Side-chain swaps in an antibody Fv against a DUF3781 protein

The target is a DUF3781 domain-containing protein from Bacteroidota.

Target sequence: METFDNEGVKHNWYKLTSSEYEGEKYKSEILDKICYSDLVYGRINKKLNQQLSKDQIEEMIITIIKETDSSGFNKKGKNIYITNNCRNVRLTINSYTNRIITADKLNNEQQTVNNVNMKQAK

Starting Fv, numbered sequentially along each chain: VH: QVQLVESGGGLVQPGRSLRLSCAASGFTFSSYSMHWVRQVPGKGLEWVSGIYSDGSGTVYADFVKGRFTIARDNAKNSLFLQMNSLRAEDTALYYCAKSYRGKALITNGMDVWGQGTTVTVSS VL: AIQMTQSPSSLSASVGDRVTITCRTSQTVSYFLNWYQQKPGKAPKLLIYDVYRLYSGVPSRFSGSGYGTDFTLTISSLQPEDFATYFCQQTTSLPIAFGQGTKVEIK

Structure prediction before any mutation:
């Protein structure tokens, strides 16, 4: 049984594999510290083709993070990528600042088509 | 310091309406999503409704959907619950509660609660 | 809605006892499980959030454990002020749900 003492908080990780532990550690830190620049809300709305308020976007992002299995968290360089297949979305979070950078629709067909459509729409 | 105070409870007949209020102080009210939670005597806590910090959206438990309306006035630091078509099973102590962190309804639970206001629906 | 079931419904204990309360959920809630304490005539107080994290001002004798569907609140050495009813709550998804409560009484 492994226990972490963070601000008087104890953690029990005995039911997690090492890879689940890493994913849950990223998830916990991001949920605790995620932050939003004023520009990211417009970017998320545009990327996901939505017209949500700031609060609705934050609820959506927190929901995606909570629902994403630990295996969906992938640190690559300075960023953590959170891939949720059920919601067809990938979130990009800066691992140092916990700032959400962007959200993208996830789909091999849609990735190629979306690049063409975004070019035409812009 | 940080405080929530509910009011507007009382005894009403089935089918009637009642409006609950919750006055907030000691924190930036417009930065937090808010909830109504009720406690029926002899039962536990039941989540009733939630509202985003800017009032942009509302969510309701199924047992009150279509009858209750949650609202907020950020200029007056006030949360409201309009309860229509009241039934005997709506009898409870009603609390307002603040989300612990941020604007999402599901963030880390509820850290500040009021003292509650009692609603009794009886003929 | 996610069903939340606490065990036991009530227990009797003495000052100094180690007390363990369990909460089971009908679906996985990962670690988005919170604990509240409620004394008679008072509002609930947040004790622990996200299974493991003590809320500000909560004594270190309170601890949480679990993941997924099975969770435990432990009071390592019961104090007179700890006689109360305890509730678990899930915050993975809407609608938010609470357990039915566990009453801890003086033996």
């Amino acid at each position: 049984m492994e226990t972490f003492d963070n601000e008087g908080v104890k953690h029990n990780w005995y039911k997690l594999t090492s890879s689940e532990y890493e994913g849950e550690k990223y998830k916990s830190e991001i949920l605790d510290k995620i932050c939003y620049s004023d520009l990211v809300y417009g970017r998320i709305n545009k990327k996901l083709n939505q017209q949500l308020s700031k609060d609705q976007i934050e609820e959506m992002i927190i929901t995606i993070i909570k629902e994403t299995d630990s295996s969906g968290f992938n640190k690559k360089g300075k960023n953590i990528y959170i891939t949720n297949n059920c919601r067809n979305v990938r979130l990009t979070i800066n691992s140092y600042t916990n700032r959400i950078i962007t959200a993208d629709k996830l789909n091999n067909e849609q990735q190629t088509v979306n690049n063409v459509n975004m070019k035409q729409a812009k | 310091q940080v405080q929530l105070v509910e009011s507007g409870g009382g005894l009403v007949q089935p089918g009637r309406s009642l409006r609950l209020s919750c006055a907030a102080s000691g924190f930036t009210f417009s930065s937090y999503s808010m909830h109504w939670v009720r406690q029926v005597p002899g039962k536990g806590l039941e989540w009733v409704s939630g509202i985003y910090s800017d009032g942009s959206g509302t969510v309701y438990a199924d047992f009150v959907k279509g009858r209750f309306t949650i609202a907020r006035d950020n200029a007056k630091n006030s949360l409201f619950l309009q309860m229509n078509s009241l039934r005997a099973e709506d009898t409870a102590l009603y609390y307002c509660a603040k989300s612990y962190r941020g604007k999402a309804l599901i963030t880390n639970g509820m850290d500040v609660w009021g003292q509650g206001t009692t609603v009794t629906v009886s003929s | 809605a996610i069903q939340m079931t606490q065990s036991p419904s009530s227990l009797s204990a003495s000052v100094g006892d180690r007390v363990t309360i369990t909460c089971r959920t009908s679906q996985t809630v990962s670690y988005f499980l919170n604990w509240y304490q409620q004394k008679p005539g008072k509002a609930p107080k947040l004790l622990i959030y996200d299974v493991y994290r003590l809320y500000s001002g909560v004594p270190s004798r309170f601890s949480g454990s679990g993941y997924g569907t099975d969770f435990t609140l432990t009071i390592s050495s019961l104090q007179p002020e700890d006689f109360a009813t305890y509730f678990c709550q899930q915050t993975t998804s809407l609608p938010i749900a609470f357990g039915q409560g566990t009453k801890v009484e003086i033996k």

Binding has not been measured, and all structures and outcomes described here are computed predictions.

Under VH K103F, predicted binding to the target is worse. K103, in CDR-H3, lies against target D55, whereas the F103 variant cannot be placed reliably. A ring probably suits this acidic surface less than a positive side chain does. The starting Fv remains the working design.

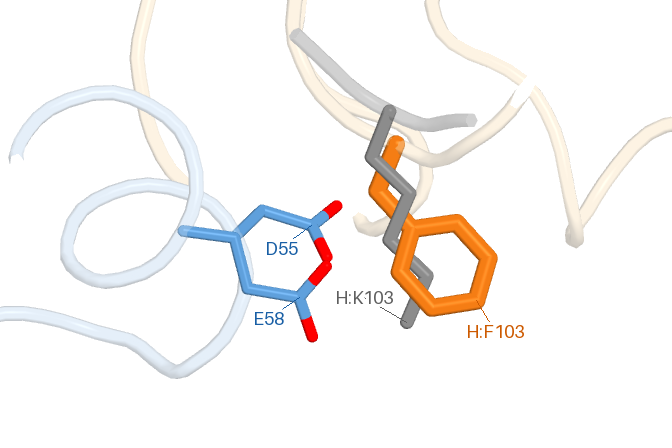
VH K103F near target D55 and E58, with the old side chain in gray, the new one in orange and target residues in blue. In every panel, a dashed line is a polar contact in that particular model; a bond that most other predictions lack is treated as absent in the text.

Carrying VH Y52R, the binder is predicted to bind worse than the working design. The CDR-H2 tyrosine rests on target D55, Q56 and E59, and with arginine the binding geometry is uncertain. The ring's shape may matter more here than opposite charge, and Y52 stays.

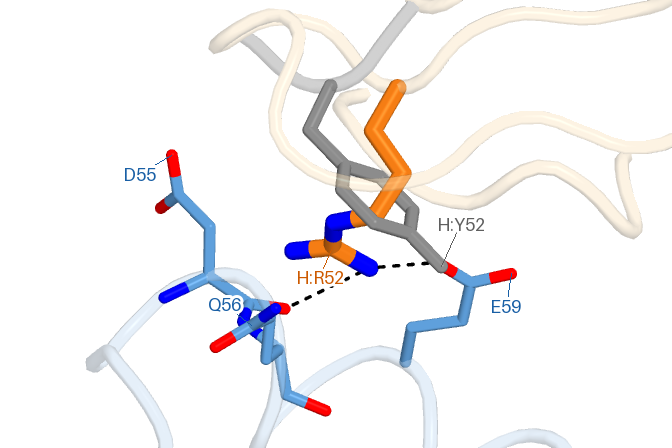
VH Y52R with target D55, Q56 and E59.

The VH S53R/T107A plus VL S93R variant seems, in prediction, to bind much more strongly. VH R53 keeps the serine's backbone hydrogen bond to target D55 and adds salt bridges to D55 and E58. VH A107 makes a backbone hydrogen bond to target K66, which threonine only grazed. VL R93 pairs with target E67, where serine had no lasting contact. Charge pairing plausibly helps, although this variant cannot apportion the gain. It becomes the working design.

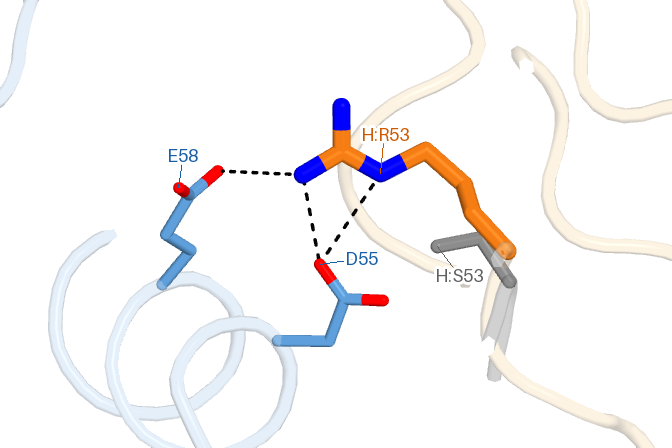
VH S53R with target D55 and E58.

Under VH R53N/I106H plus VL R53I, modelled binding is much worse, and no reliable complex emerges. The swaps remove the charges that pair VH R53 with target D55 and E58, and VL R53 with target D32. They also put a polar ring where VH I106 meets target I62 and T63. Any of these could be responsible, and none is kept.

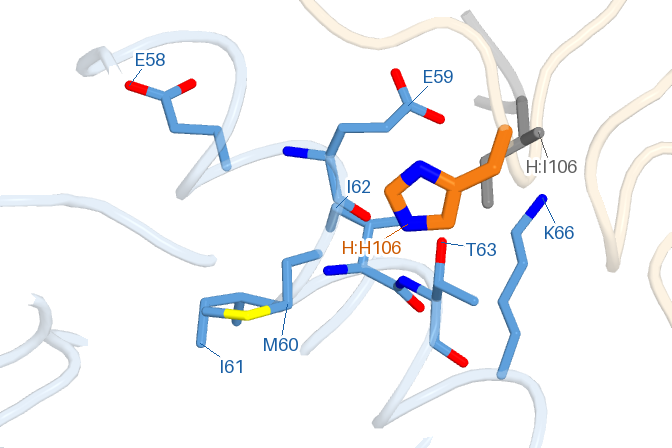
VH I106H, laid onto the earlier design's pose, with target E59, I62, T63 and K66.

Carrying VH R53S alone, the binder is expected to bind much worse than the working design. Serine still hydrogen-bonds to target D55, but the salt bridges to D55 and E58 disappear, as do backbone bonds from VH I106 and VL T91 to target K66. This reversion isolates the arginine's value and suggests that a short, neutral side chain cannot replace its charge and reach. R53 is retained.

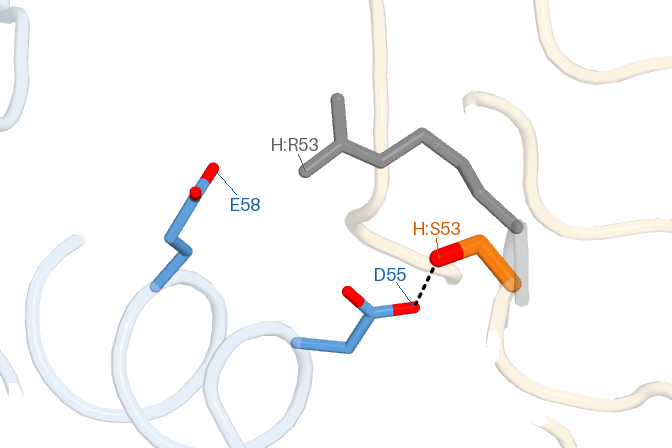
VH R53S with target D55 and E58.

The VH Y52W/R53S/I106K variant appears in the model to bind much less strongly and is set aside. Its placement is uncertain. It repeats the costly reversion at VH 53, enlarges the ring beside target Q56 and E59, and brings a positive charge toward target I62 and K66. The tryptophan and lysine therefore cannot be judged separately.

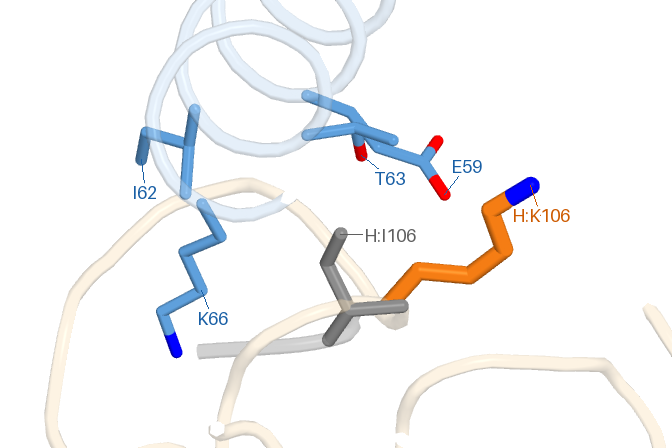
VH I106K with target E59, I62, T63 and K66.

Under VL Y52H, predicted binding is essentially unaffected. The CDR-L2 tyrosine touches target K10 and H11, while histidine touches target F4 instead, and VH R53 loses its backbone bond to target D55. These contacts near the target's N-terminus seem exchangeable. The working design keeps tyrosine.

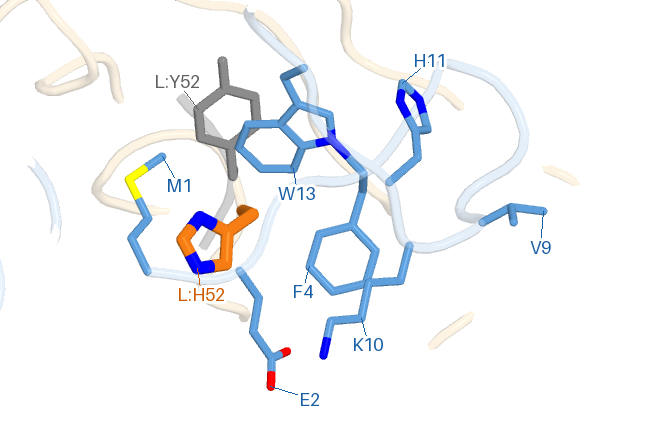
VL Y52H with target F4, K10 and H11.

Carrying VH K103R plus VL S30W, the binder is predicted to bind better. VH R103 forms a salt bridge with target E58, which lysine scarcely reached. In CDR-L1, serine only brushed target K27 and K66, whereas W30 lies against target E67 and hydrogen-bonds to D69. Both larger side chains appear to span gaps, though their individual shares are unknown. The pair enters the working design.

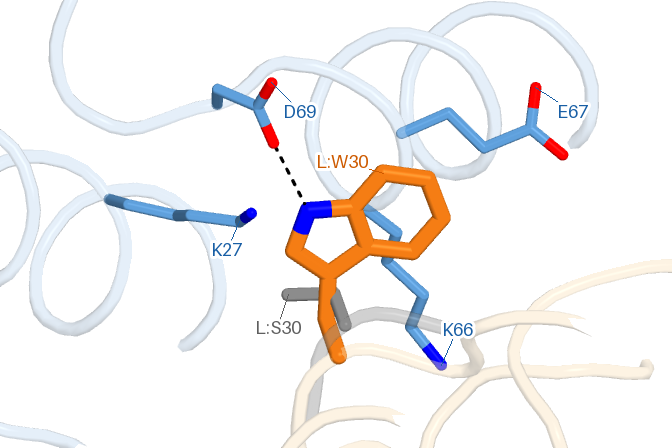
VL S30W with target K27, K66, E67 and D69.

The VH A104I variant seems, by computation, to bind more strongly and becomes the working design. Alanine touches target E59 and I62, and isoleucine extends this contact to E58. The pose adjusts, and VH Y52 gains a hydrogen bond to target E59. The larger hydrophobic side chain probably fills space against I62 and the nonpolar stems of the glutamates.

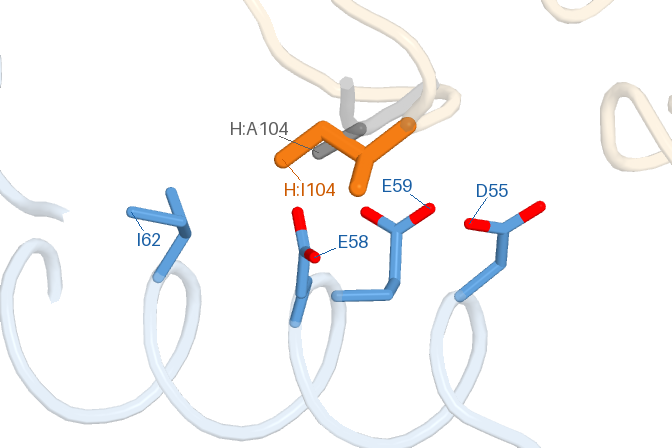
VH A104I with target D55, E58, E59 and I62.

Under VH D54R plus VL L94K, expected binding is much worse. VH R54 replaces a like-charge approach to target D55 with salt bridges to D55 and E58, and VL K94 adds one to target E59, which leucine simply touched. However, the pose moves, VH R53 loses its bridge to D55, and VH L105 and I106 lose their backbone bonds to E59. The new charges may compete with established partners, and neither is kept.

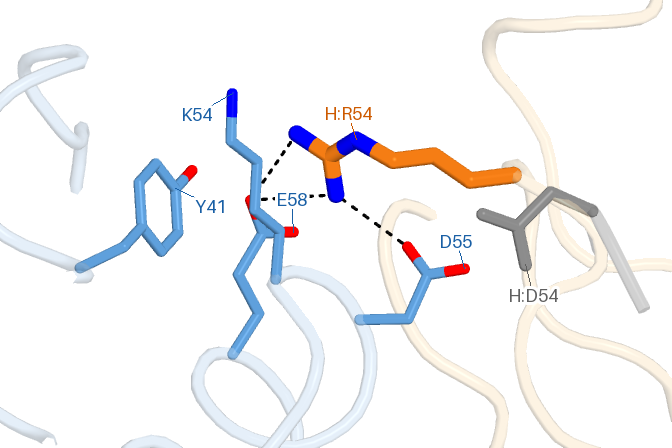
VH D54R with target K54, D55 and E58.

Carrying VH I104V plus VL F32I, the binder is predicted to bind much worse, with no dependable docking arrangement. Valine shortens the side chain covering target E58, E59 and I62, while isoleucine replaces the ring lying against target K27, L31 and K66. Lost packing at either site could account for this, and both swaps are dropped.

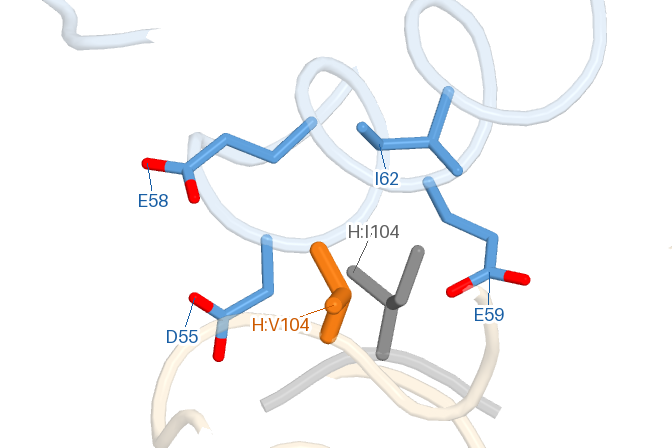
VH I104V with target E58, E59 and I62.

The VL Y52M variant appears in the model to bind about as strongly as the working design. Tyrosine now contacts target N6, G8 and V9, whereas methionine finds no consistent partner. The pose shifts, and VL R53 loses its salt bridge to target D32 without evident cost. This edge again seems to contribute little, and tyrosine stays.

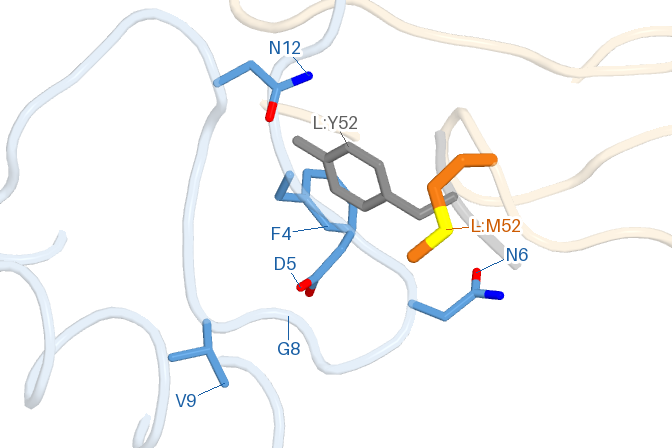
VL Y52M with target N6, G8 and V9.

Under VH D54G/L105I plus VL R93S, predicted binding is much worse. VH G54 relieves the like-charge approach to target D55, and VH I105 preserves the backbone bond to target E59. VL S93, however, gives up the salt bridge to target E67, and VH Y52 loses its bond to E59 as the pose shifts. The missing bridge is a plausible cause, but it is not isolated. The working design stands.

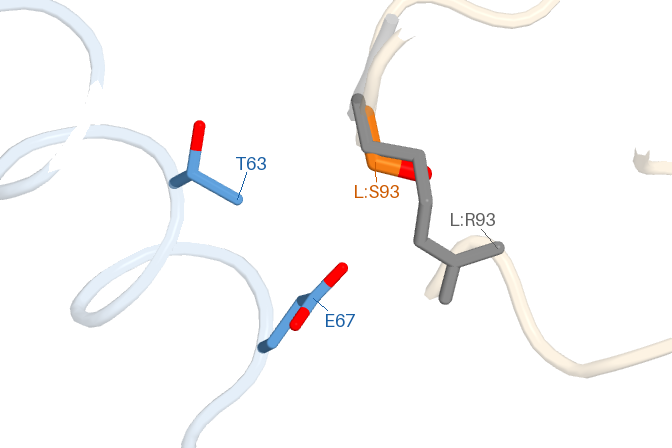
VL R93S with target T63 and E67.

Carrying VL W30N/F32W, the binder is expected to bind much worse. N30 hydrogen-bonds to target K27 but gives up tryptophan's contacts with K66, E67 and D69. W32 retains contact with target L31 and K66 and bonds to the K66 backbone, yet leaves K27. The pose changes, and the new hydrogen bonds apparently fail to offset the lost packing. Neither swap is adopted.

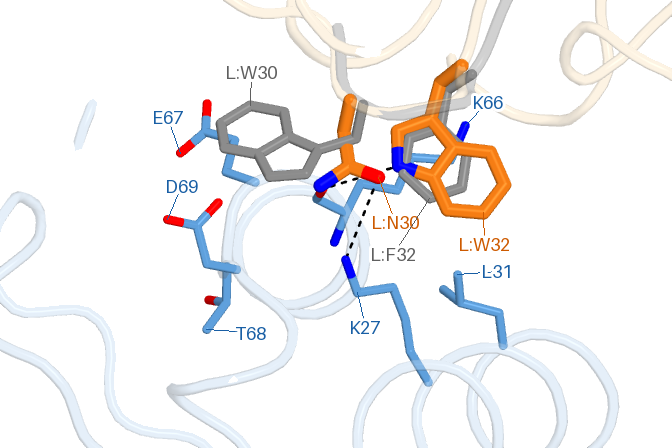
VL W30N/F32W with target K27, L31, K66, E67 and D69.

The VH R103F/I106L plus VL W30S variant seems, in prediction, to bind much less strongly and is not kept. VH F103 loses the bridge to target E58. VH L106 keeps its backbone bonds but no longer rests against target I62, T63 or K66. VL S30 trades the tryptophan's contacts for a hydrogen bond to target K27. The pose shifts, and the decline cannot be assigned to one swap.

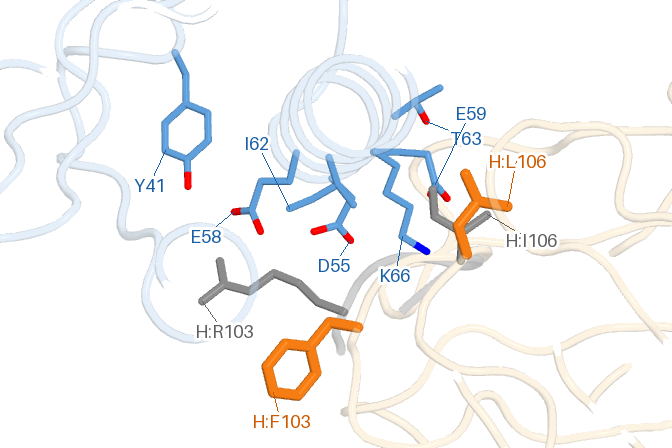
VH R103F/I106L with target E58, E59, I62, T63 and K66.

The best design overall carries VH S53R/K103R/A104I/T107A and VL S30W/S93R. It is predicted to bind far better than the starting Fv, with a confidently modelled interface.

Final sequence: VH: QVQLVESGGGLVQPGRSLRLSCAASGFTFSSYSMHWVRQVPGKGLEWVSGIYRDGSGTVYADFVKGRFTIARDNAKNSLFLQMNSLRAEDTALYYCAKSYRGRILIANGMDVWGQGTTVTVSS VL: AIQMTQSPSSLSASVGDRVTITCRTSQTVWYFLNWYQQKPGKAPKLLIYDVYRLYSGVPSRFSGSGYGTDFTLTISSLQPEDFATYFCQQTTRLPIAFGQGTKVEIK

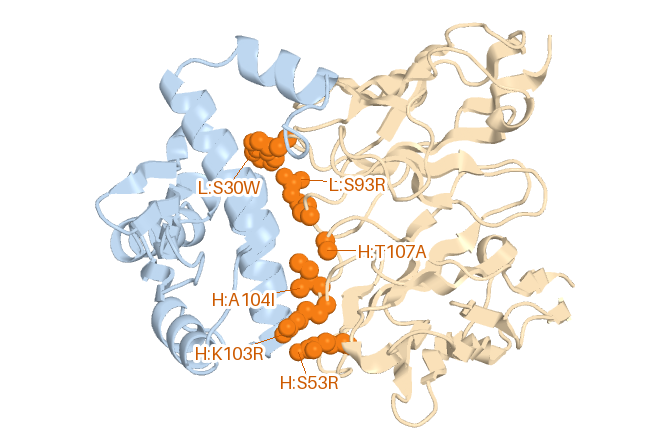
The final complex, with the target in pale blue, the binder in pale orange and side chains that differ from the start as orange spheres.

The predictions favor a binder that follows the target helix from D55 to E67, pairing with its acidic residues and covering its nonpolar surface. The clearest preferences, supported by single swaps, are arginine at VH 53 beside target D55, isoleucine at VH 104 against target I62, and tyrosine over arginine at VH 52. Combined swaps also favor arginine at VH 103 and VL 93, facing target E58 and E67, and tryptophan at VL 30 near target D69. VH I106 and VL F32 appear worth preserving, as do the CDR-H3 backbone bonds to target E59 and K66, while VL 52 tolerates change. The predictions disfavor phenylalanine at VH 103, shrinking the large packing residues, and adding positive charge at VH 54 and VL 94 together, where new salt bridges accompany the loss of existing bonds.